# Designing an antibody Fv against ribosomal protein uS10

The target is small ribosomal subunit protein uS10.

Target sequence: MAFVTKLTFQSGDKAVLDRVVDDLKQFVERKGAECRGPHSDQPKQVSVPQYRTLQPGDQFSSWSYPVYTRRLEIHGADQIAREVGLKEFPDSVHLEIEVEQKKPLGHRR

Starting Fv, numbered sequentially along each chain: VH: QVQLVQSGAEVKKPGASVKVSCKASGYTFTDYHMNWVRQAPRQGLEWMGMIKPKSGTTRYAQKFKDRVTMTRDTSTSTVYMELSSLRSEDTAVYYCARTMNFVFIKSGFEYWGQGTLVTVSS VL: DIVMTQTPLSLSVTPGQPASISCRSSESLLSRHRLKSLYWYLHKPGQPPQLLIYLASLIESGVPDRFSGSGSGTDFTLKISRVEAEDVGVYYCMQGVQYPRTFGGGTKVEIK

Predicted structure:
């Protein structure tokens, strides 16, 4: 079975994010998988509410910081997806995953 | 080739304890969690608990928390499940089951032992 | 605990005809990584349970492609496009999103 694994990485720490994504890309390519990307989205400004309720007349209601997004698409055999599953990532990196399973042409059963 | 081989069938009296073993081979033992699942006659599958072989950390279903102990021996790649204070309703086939690792998935049970019948009768 | 409800309790199917089994959960089975933590097992007489489908829709290695899984949230379905004699047994769904892991009550599939 061939797999398409779409990974979306997000972090406020650009340097850690880029290192994690680059390391993973190199890892899967050394194992013989095709890895498309990384695709970088425009950074999103995320507003974080303060613990205290803001009062009328305040100049600021929250503060914001950039959140960076990188996307990878891994095409390969299921062994590569399992090896990715054994890797650990820093807590500062949020990961969303979408997996699609494909049958190779001419392969049955 | 992953293989999980369990100890043989046991007959116990109520109040006794049973310890079932599950020997793993064909993979790096400490990389995967091991679970125990039982099936009583004419019943469905019931999860009892799990052990992380690397640390020895366990997690038990509330129903069994006071009576079950799961351990492992990393030198023999073997996990153990001990159930104490046996009752007739503990008669079941007991399975060990290894989790899969697929993109941070440690919840599916990919490989199962052959099962160990434990019969509790007076 | 997440309650898993399977329907029907049993199916009697003519060989070569399709079969469909429903599994509903009391809570969403979407993990923090947006994976659907729903698993299907077949328990044939005299054998241990066998994983068929993982993450709701992915087919385990060595499982025939006449098996398929679908669903999201709390509502999931296992389909067999053409039932064969070797498919006889009891099918269970399981959730893996939280502890304790919980199974559906099972669906017995027979050939008529």
């Amino acid at each position: 079975m061939a797999f398409v694994t779409k990974l979306t990485f997000q972090s406020g720490d650009k340097a850690v994010l880029d290192r994690v994504v680059d390391d993973l890309k190199q890892f899967v390519e050394r194992k013989g998988a095709e890895c498309r990307g990384p695709h970088s989205d425009q950074p999103k400004q995320v507003s974080v509410p303060q613990y205290r309720t803001l009062q009328p007349g305040d100049q600021f209601s929250s503060w914001s910081y950039p959140v960076y997004t990188r996307r990878l698409e891994i095409h390969g055999a299921d062994q590569i997806a399992r090896e990715v599953g054994l890797k650990e990532f820093p807590d500062s990196v949020h990961l969303e995953i979408e997996v699609e399973q494909k049958k190779p042409l001419g392969h049955r059963r | 080739q992953v293989q999980l081989v369990q100890s043989g069938a046991e007959v116990k009296k109520p109040g006794a304890s049973v310890k079932v073993s599950c020997k793993a081979s064909g993979y790096t033992f400490t990389d995967y969690h091991m679970n125990w699942v039982r099936q009583a006659p004419r019943q469905g599958l019931e999860w009892m608990g799990m052990i992380k072989p690397k640390s020895g950390t366990t997690r038990y279903a509330q129903k069994f928390k006071d009576r079950v102990t799961m351990t492992r021996d990393t030198s023999t790649s073997t996990v153990y499940m001990e159930l104490s204070s046996l009752r007739s309703e503990d008669t079941a086939v007991y399975y060990c089951a290894r989790t899969m690792n697929f993109v941070f998935i440690k919840s599916g049970f990919e490989y199962w032992g052959q099962g160990t019948l434990v019969t509790v009768s007076s | 605990d997440i309650v898993m409800t399977q329907t029907p309790l049993s199916l009697s199917v003519t060989p070569g005809q399709p079969a469909s089994i429903s599994c509903r959960s009391s809570e969403s089975l979407l993990s923090r990584h947006r994976l659907k933590s729903l698993y299907w097992y077949l328990h044939k007489p005299g054998q241990p349970p066998q994983l068929l489908i993982y993450l709701a829709s992915l087919i385990e290695s060595g499982v025939p492609d006449r098996f398929s899984g679908s669903g999201s949230g709390t509502d999931f379905t296992l389909k067999i496009s053409r039932v064969e004699a070797e498919d006889v047994g009891v099918y269970y769904c399981m959730q893996g999103v939280q502890y304790p892991r919980t199974f559906g009550g099972g669906t017995k599939v027979e050939i008529k």

Every structure and binding outcome described here is computed rather than measured.

## 1. Light-chain His33Met

In CDR-L1, light-chain His33 rests against target Ile97, shares a backbone hydrogen bond with it, and also bonds to the backbone of target Leu95. Is His33Met deleterious to binding?

Result: No, it is predicted to be neutral. Methionine keeps both Ile97 interactions but loses the Leu95 bond, which therefore seems dispensable. The starting Fv remains the working design.

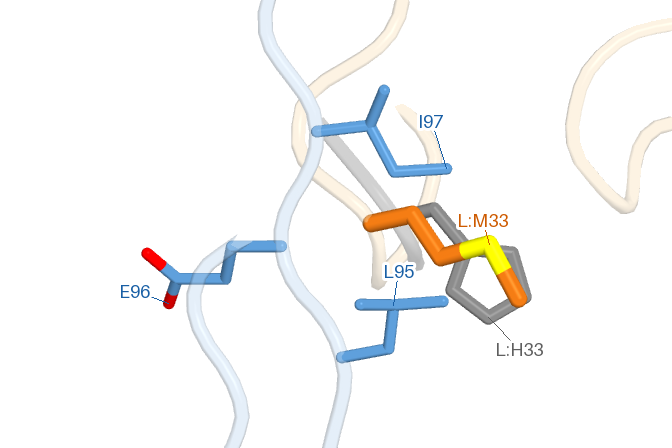
Light-chain His33Met beside target Leu95, Glu96 and Ile97, with the old side chain gray, the new one orange and target residues blue. Throughout, dashed lines are the polar contacts of just the one model drawn; the text goes by what most predictions agree on, which may be fewer bonds.

## 2. Light-chain Ile59Leu

Light-chain Ile59, in CDR-L2, hydrogen-bonds through its backbone to target Gln101. Is it true that Ile59Leu would leave binding unaffected?

Result: Yes, predicted binding is essentially unaffected, and Ile59 stays. Leucine makes the same bond, as one would expect of an interaction that uses the main chain.

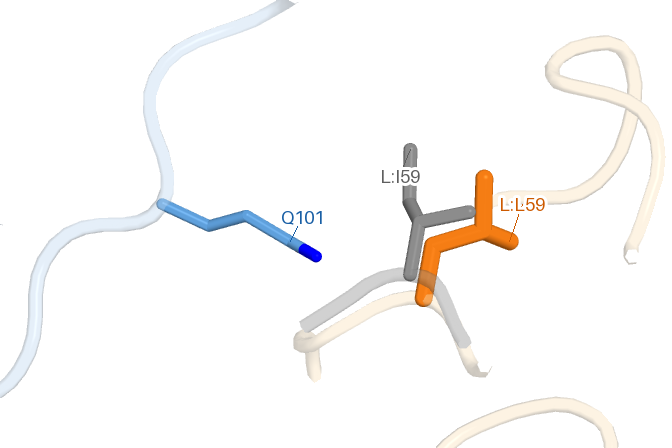
Light-chain Ile59Leu beside target Gln101.

## 3. Heavy-chain Asp31Tyr

Heavy-chain Asp31, in CDR-H1, lies against target Leu86. What would you expect from Asp31Tyr?

Result: Expect roughly unchanged binding. Tyrosine also meets Leu86, but its ring finds no additional partner, which may be why it brings no benefit. Asp31 stays.

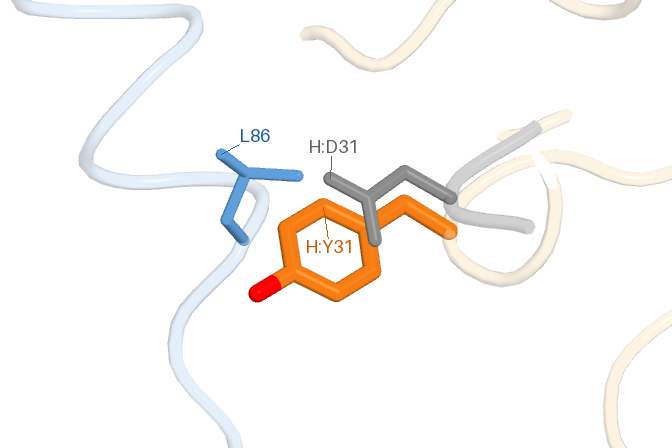
Heavy-chain Asp31Tyr next to target Leu86.

## 4. Heavy-chain Glu110Asp and light-chain His33Val

Heavy-chain Glu110, in CDR-H3, forms a salt bridge with target Arg82, while light-chain His33 engages target Leu95 and Ile97. Is a candidate with both Glu110Asp and His33Val worse at binding than the working design?

Result: No, it is predicted to be better, and it becomes the working design. Aspartate keeps the salt bridge. Valine retains the Ile97 interactions and trades the Leu95 hydrogen bond for nonpolar contact, which plausibly suits these hydrophobic neighbors.

Elsewhere, heavy-chain Lys106 bonds to the backbone of target Gly85. Light-chain Tyr54 leaves target Phe3 and bonds to target Asp78, although light-chain Glu60 brings a like charge near that aspartate. Neither substitution can be credited alone.

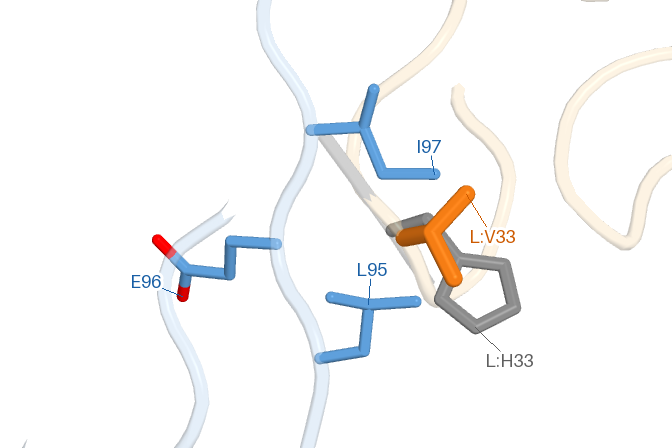
Light-chain His33Val with target Leu95, Glu96 and Ile97.

## 5. Light-chain Val33Glu

Light-chain Val33 now touches target Leu95 and Ile97, with a backbone hydrogen bond to the latter. Is the Val33Glu candidate a stronger binder?

Result: No, it is predicted to bind about as well, so Val33 stays. Glutamate preserves these contacts, perhaps using the nonpolar stem of its side chain. The position apparently tolerates a charge.

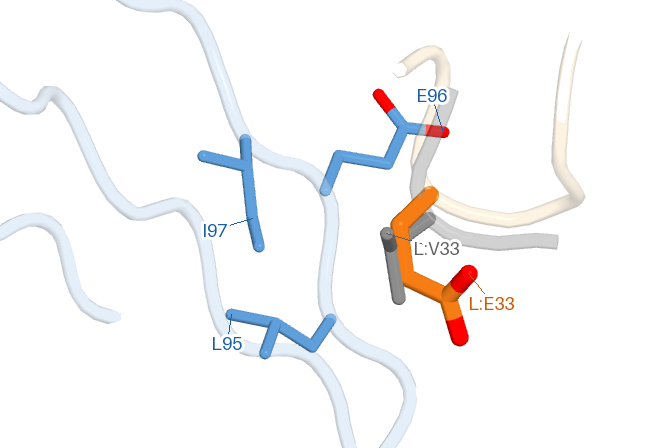
Light-chain Val33Glu near target Leu95, Glu96 and Ile97.

## 6. Light-chain Ser57Thr

Light-chain Ser57, in CDR-L2, only grazes target Gln101. Does Ser57Thr sacrifice binding strength?

Result: No, computed strength is preserved. Threonine is just as peripheral, so its extra methyl group probably has little to do. Light-chain Tyr54 and Leu58 gain contact with target Phe3 without evident benefit, and Ser57 stays.

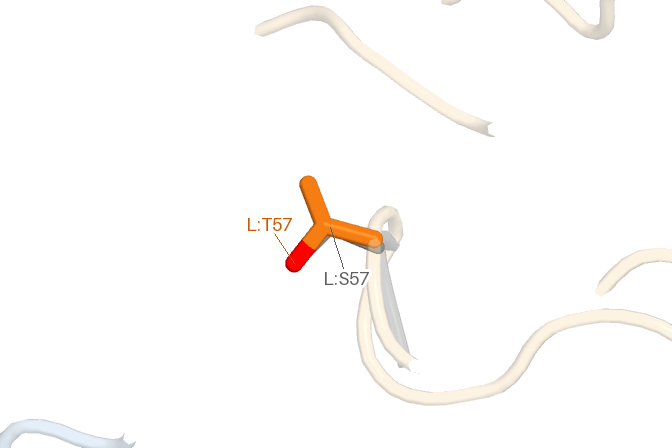
Light-chain Ser57Thr, with no target residue near enough to be drawn.

## 7. Light-chain Val33Trp

Light-chain Val33 offers a compact side chain to target Leu95 and Ile97. Is Val33Trp deleterious to binding?

Result: Yes, it is predicted to be deleterious, and Val33 stays. Tryptophan keeps both contacts and the backbone bond, but heavy-chain Asn101 loses target Leu86 and heavy-chain Val103 loses target Ala81. Those losses also accompany the neutral glutamate, so they do not explain the result. The large ring may simply be harder to accommodate.

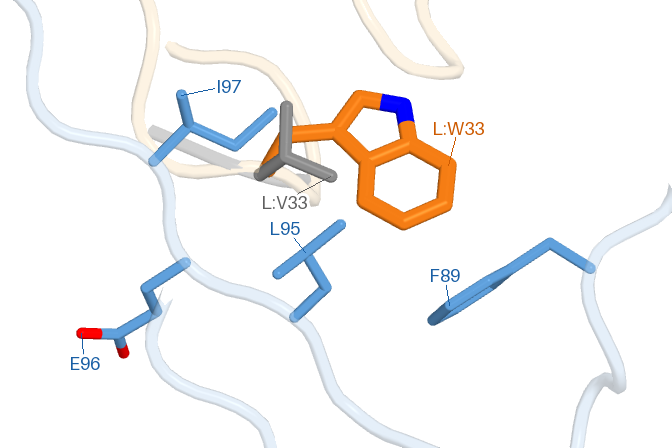
Light-chain Val33Trp among target Phe89, Leu95, Glu96 and Ile97.

## 8. Light-chain Ile59Leu

In the current working design, light-chain Ile59 still bonds through its backbone to target Gln101. Would Ile59Leu leave binding unaffected in this setting?

Result: Yes, modelled binding is essentially unaffected. Leucine keeps the bond and also reaches target Met1, a contact at the end of the chain that seems to add little. Ile59 stays.

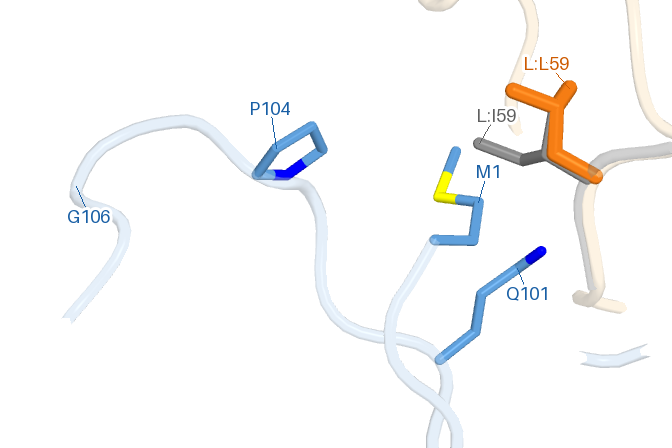
Light-chain Ile59Leu with target Met1, Gln101, Pro104 and Gly106.

## 9. Light-chain Leu58Tyr

Light-chain Leu58, in CDR-L2, sits against target Val99 and Gln101. What would you expect if Leu58Tyr were applied?

Result: Expect weaker binding, most likely. Tyrosine keeps both contacts and adds a hydrogen bond to the Val99 backbone, so the contacts do not account for the decline. A rigid ring may fit this strand less comfortably than leucine, which is retained.

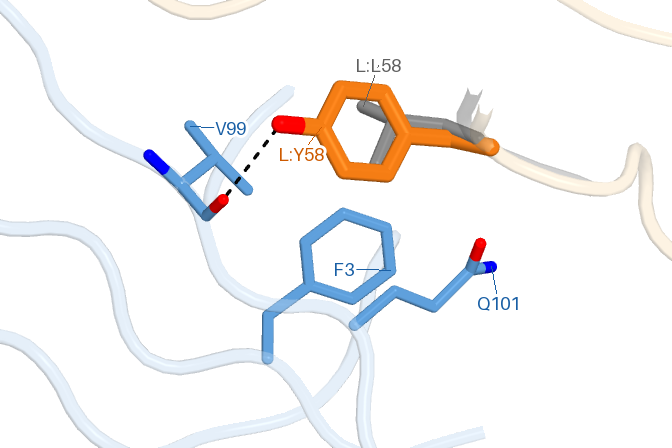
Light-chain Leu58Tyr beside target Phe3, Val99 and Gln101.

## 10. Heavy-chain Tyr32Leu

Heavy-chain Tyr32, in CDR-H1, makes only glancing contact with target Leu86. Is the Tyr32Leu candidate worse at binding than the working design?

Result: No, it is predicted to be equivalent. Leucine likewise just brushes Leu86, suggesting that neither side chain contributes much here. Tyr32 stays.

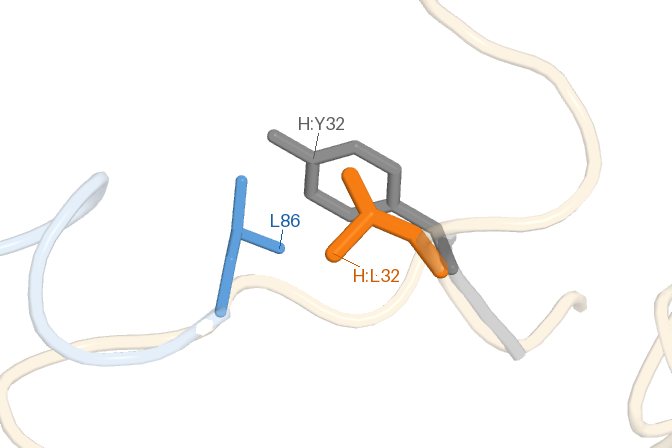
Heavy-chain Tyr32Leu near target Leu86.

## 11. Heavy-chain Asn101Ala

Heavy-chain Asn101, in CDR-H3, lies against Gly85 and Leu86 on a target helix. Is the Asn101Ala candidate a stronger binder?

Result: Yes, it is predicted to be stronger, and it becomes the working design. Alanine keeps both contacts, while heavy-chain Phe104 reaches target Leu24 and Ile97 and forms a backbone hydrogen bond with target Val84. The hydrogen bonds from heavy-chain Lys106 and light-chain Tyr54 disappear, as does the close approach of light-chain Glu60 to target Asp78. A small nonpolar residue probably lets the loop settle better against the helix.

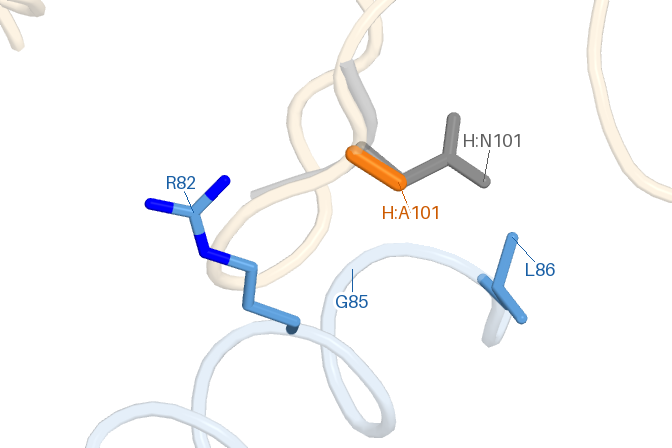
Heavy-chain Asn101Ala with target Arg82, Gly85 and Leu86.

## 12. Heavy-chain Val103Leu

Heavy-chain Val103, also in CDR-H3, touches target Thr5, Ala81 and Ile97 and shares a backbone hydrogen bond with Ala81. Does Val103Leu sacrifice binding strength?

Result: No, predicted strength improves, and the substitution is carried forward. Leucine keeps those interactions and extends to target Val84 and Val99, probably filling the hydrophobic space between helix and strands more completely. Light-chain Arg32 also gains contacts with target Phe89 and Pro90, although heavy-chain Phe102 and Phe104 give up some of theirs.

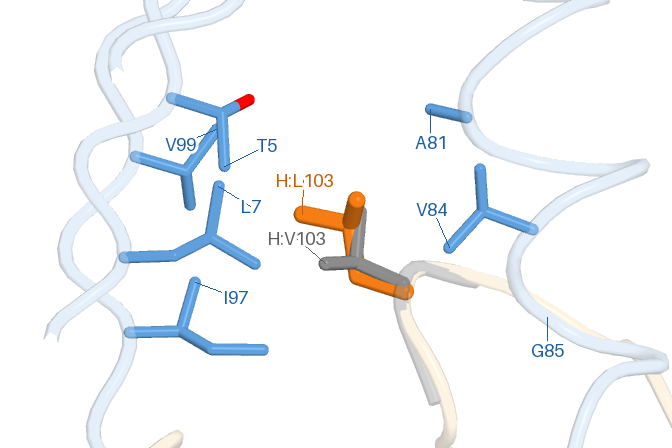
Heavy-chain Val103Leu among target Thr5, Ala81, Val84, Ile97 and Val99.

## 13. Heavy-chain Leu103Phe

Heavy-chain Leu103 spans the target's helix, at Ala81 and Val84, and its strands, at Thr5, Ile97 and Val99. Is Leu103Phe deleterious to binding?

Result: Yes, the computed effect is deleterious. Phenylalanine reaches target Ile74 but loses Ile97 and Val99. Leucine stays, apparently offering more reach than valine and a better shape than a flat ring.

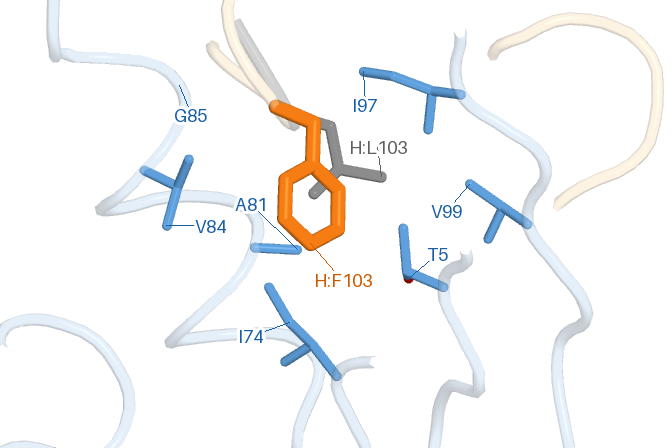
Heavy-chain Leu103Phe among target Thr5, Ile74, Ala81, Val84, Ile97 and Val99.

## 14. Heavy-chain Tyr32Leu

Heavy-chain Tyr32 now rests more fully against target Leu86. Is it true that Tyr32Leu would leave binding unaffected here?

Result: Yes, predicted binding is essentially unaffected. Leucine maintains the contact, so the ring seems unnecessary. Heavy-chain Lys106 exchanges a salt bridge with target Glu88 for a hydrogen bond to the backbone of target Gly85. Tyr32 stays.

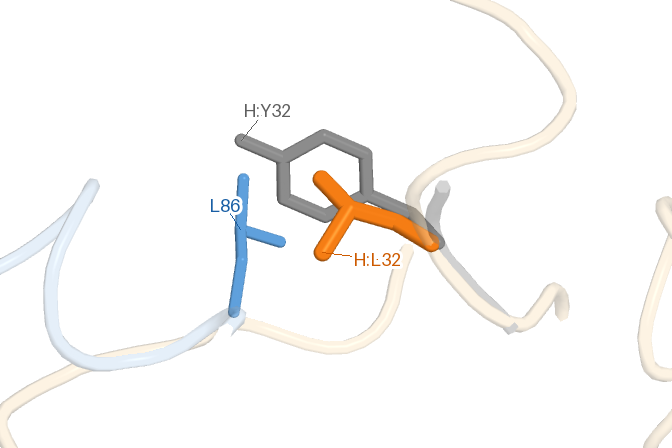
Heavy-chain Tyr32Leu beside target Leu86.

## 15. Light-chain Ser57Lys

Light-chain Ser57 remains at the fringe of the interface, scarcely meeting target Gln101. What would you expect from Ser57Lys?

Result: Expect roughly unchanged binding. Lysine adds a hydrogen bond to the backbone of target Val99, but the cost of shedding water and restraining a flexible side chain may cancel the gain. Ser57 stays.

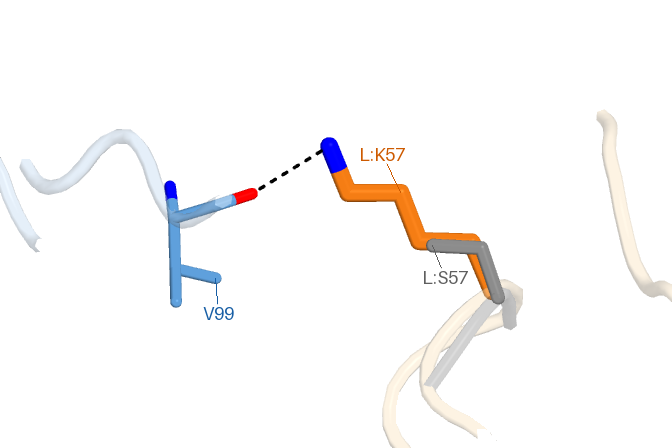
Light-chain Ser57Lys next to target Val99.

## 16. Heavy-chain Asp110Ser

Heavy-chain Asp110 pairs with target Arg82 in a salt bridge. Is the Asp110Ser candidate worse at binding than the working design?

Result: No, it is predicted to be equivalent. Serine loses the bridge and hardly reaches Arg82. The charge pair seems to contribute little overall, perhaps because water satisfies both partners nearly as well. Asp110 stays.

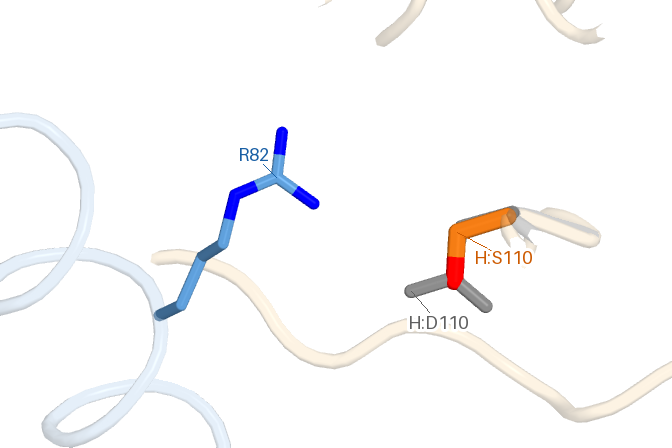
Heavy-chain Asp110Ser near target Arg82.

## 17. Heavy-chain Ala101Leu and light-chain Val33Tyr

Heavy-chain Ala101 meets target Gly85 and Leu86, while light-chain Val33 touches target Phe89, Leu95 and Ile97. Is a candidate with both Ala101Leu and Val33Tyr a stronger binder?

Result: No, it is predicted to be far weaker, and neither substitution is kept. The new leucine shifts to target Arg82 and Val84, and the tyrosine loses Phe89. Heavy-chain Asp31 and Tyr32 both leave target Leu86, and heavy-chain Leu103 trades target Thr5 for Leu86. The added bulk probably displaces the loops, though the share due to each substitution is unknown.

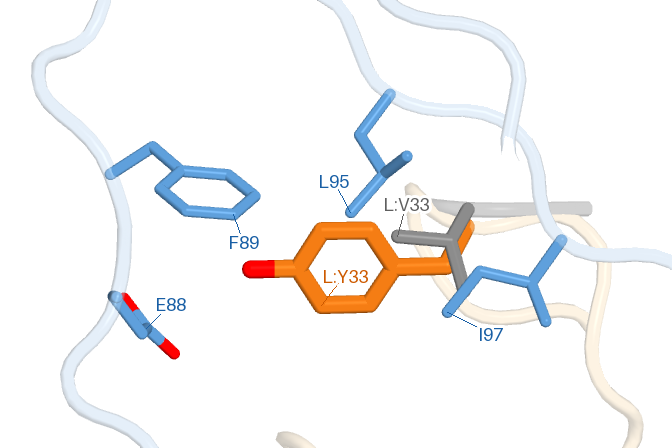
Light-chain Val33Tyr with target Glu88, Phe89, Leu95 and Ile97.

## What this target wants from a binder

The best design is candidate 12, which carries heavy-chain Asn101Ala, Val103Leu and Glu110Asp together with light-chain His33Val. It is predicted to bind far better than the starting Fv, and its interface is modelled with confidence.

Final sequence: VH: QVQLVQSGAEVKKPGASVKVSCKASGYTFTDYHMNWVRQAPRQGLEWMGMIKPKSGTTRYAQKFKDRVTMTRDTSTSTVYMELSSLRSEDTAVYYCARTMAFLFIKSGFDYWGQGTLVTVSS VL: DIVMTQTPLSLSVTPGQPASISCRSSESLLSRVRLKSLYWYLHKPGQPPQLLIYLASLIESGVPDRFSGSGSGTDFTLKISRVEAEDVGVYYCMQGVQYPRTFGGGTKVEIK

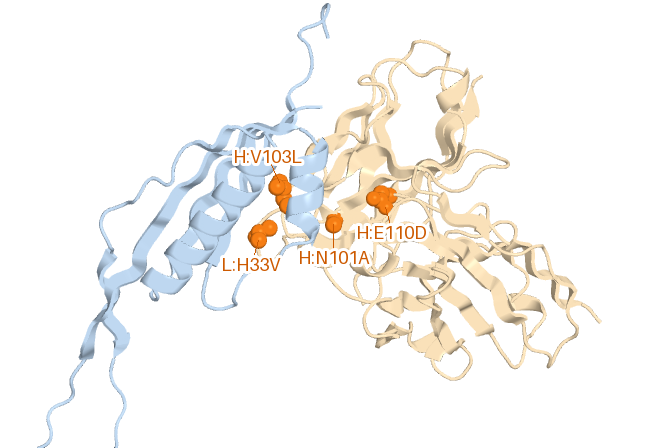
The whole final complex, with the target pale blue, the binder pale orange and the side chains that differ from the start as orange spheres.

The predictions favor a closely fitted, hydrophobic CDR-H3. Heavy-chain position 101 does best with a small alanine against target Gly85 and Leu86, and position 103 with a leucine spanning helix and strands. Beside them, heavy-chain Phe102 meets target Phe3 and Ala81, while heavy-chain Phe104 nestles among target Leu24, Val84, Phe89 and Leu95. Neither phenylalanine is varied, so their importance is inferred from contacts alone.

On the light chain, the favored design makes backbone hydrogen bonds from position 33 to target Ile97 and from position 59 to target Gln101. Position 33 suits a modest side chain such as valine, with glutamate tolerated, and position 58 prefers leucine to tyrosine. Heavy-chain positions 31, 32 and 110 and light-chain positions 57 and 59 appear permissive toward the residues tried.

The predictions argue against large aromatic rings at heavy-chain 103 and light-chain 33 and 58, and especially against enlarging heavy-chain 101 and light-chain 33 together. They favor side chains of well-matched size in the hydrophobic center over extra polar contacts at its edge.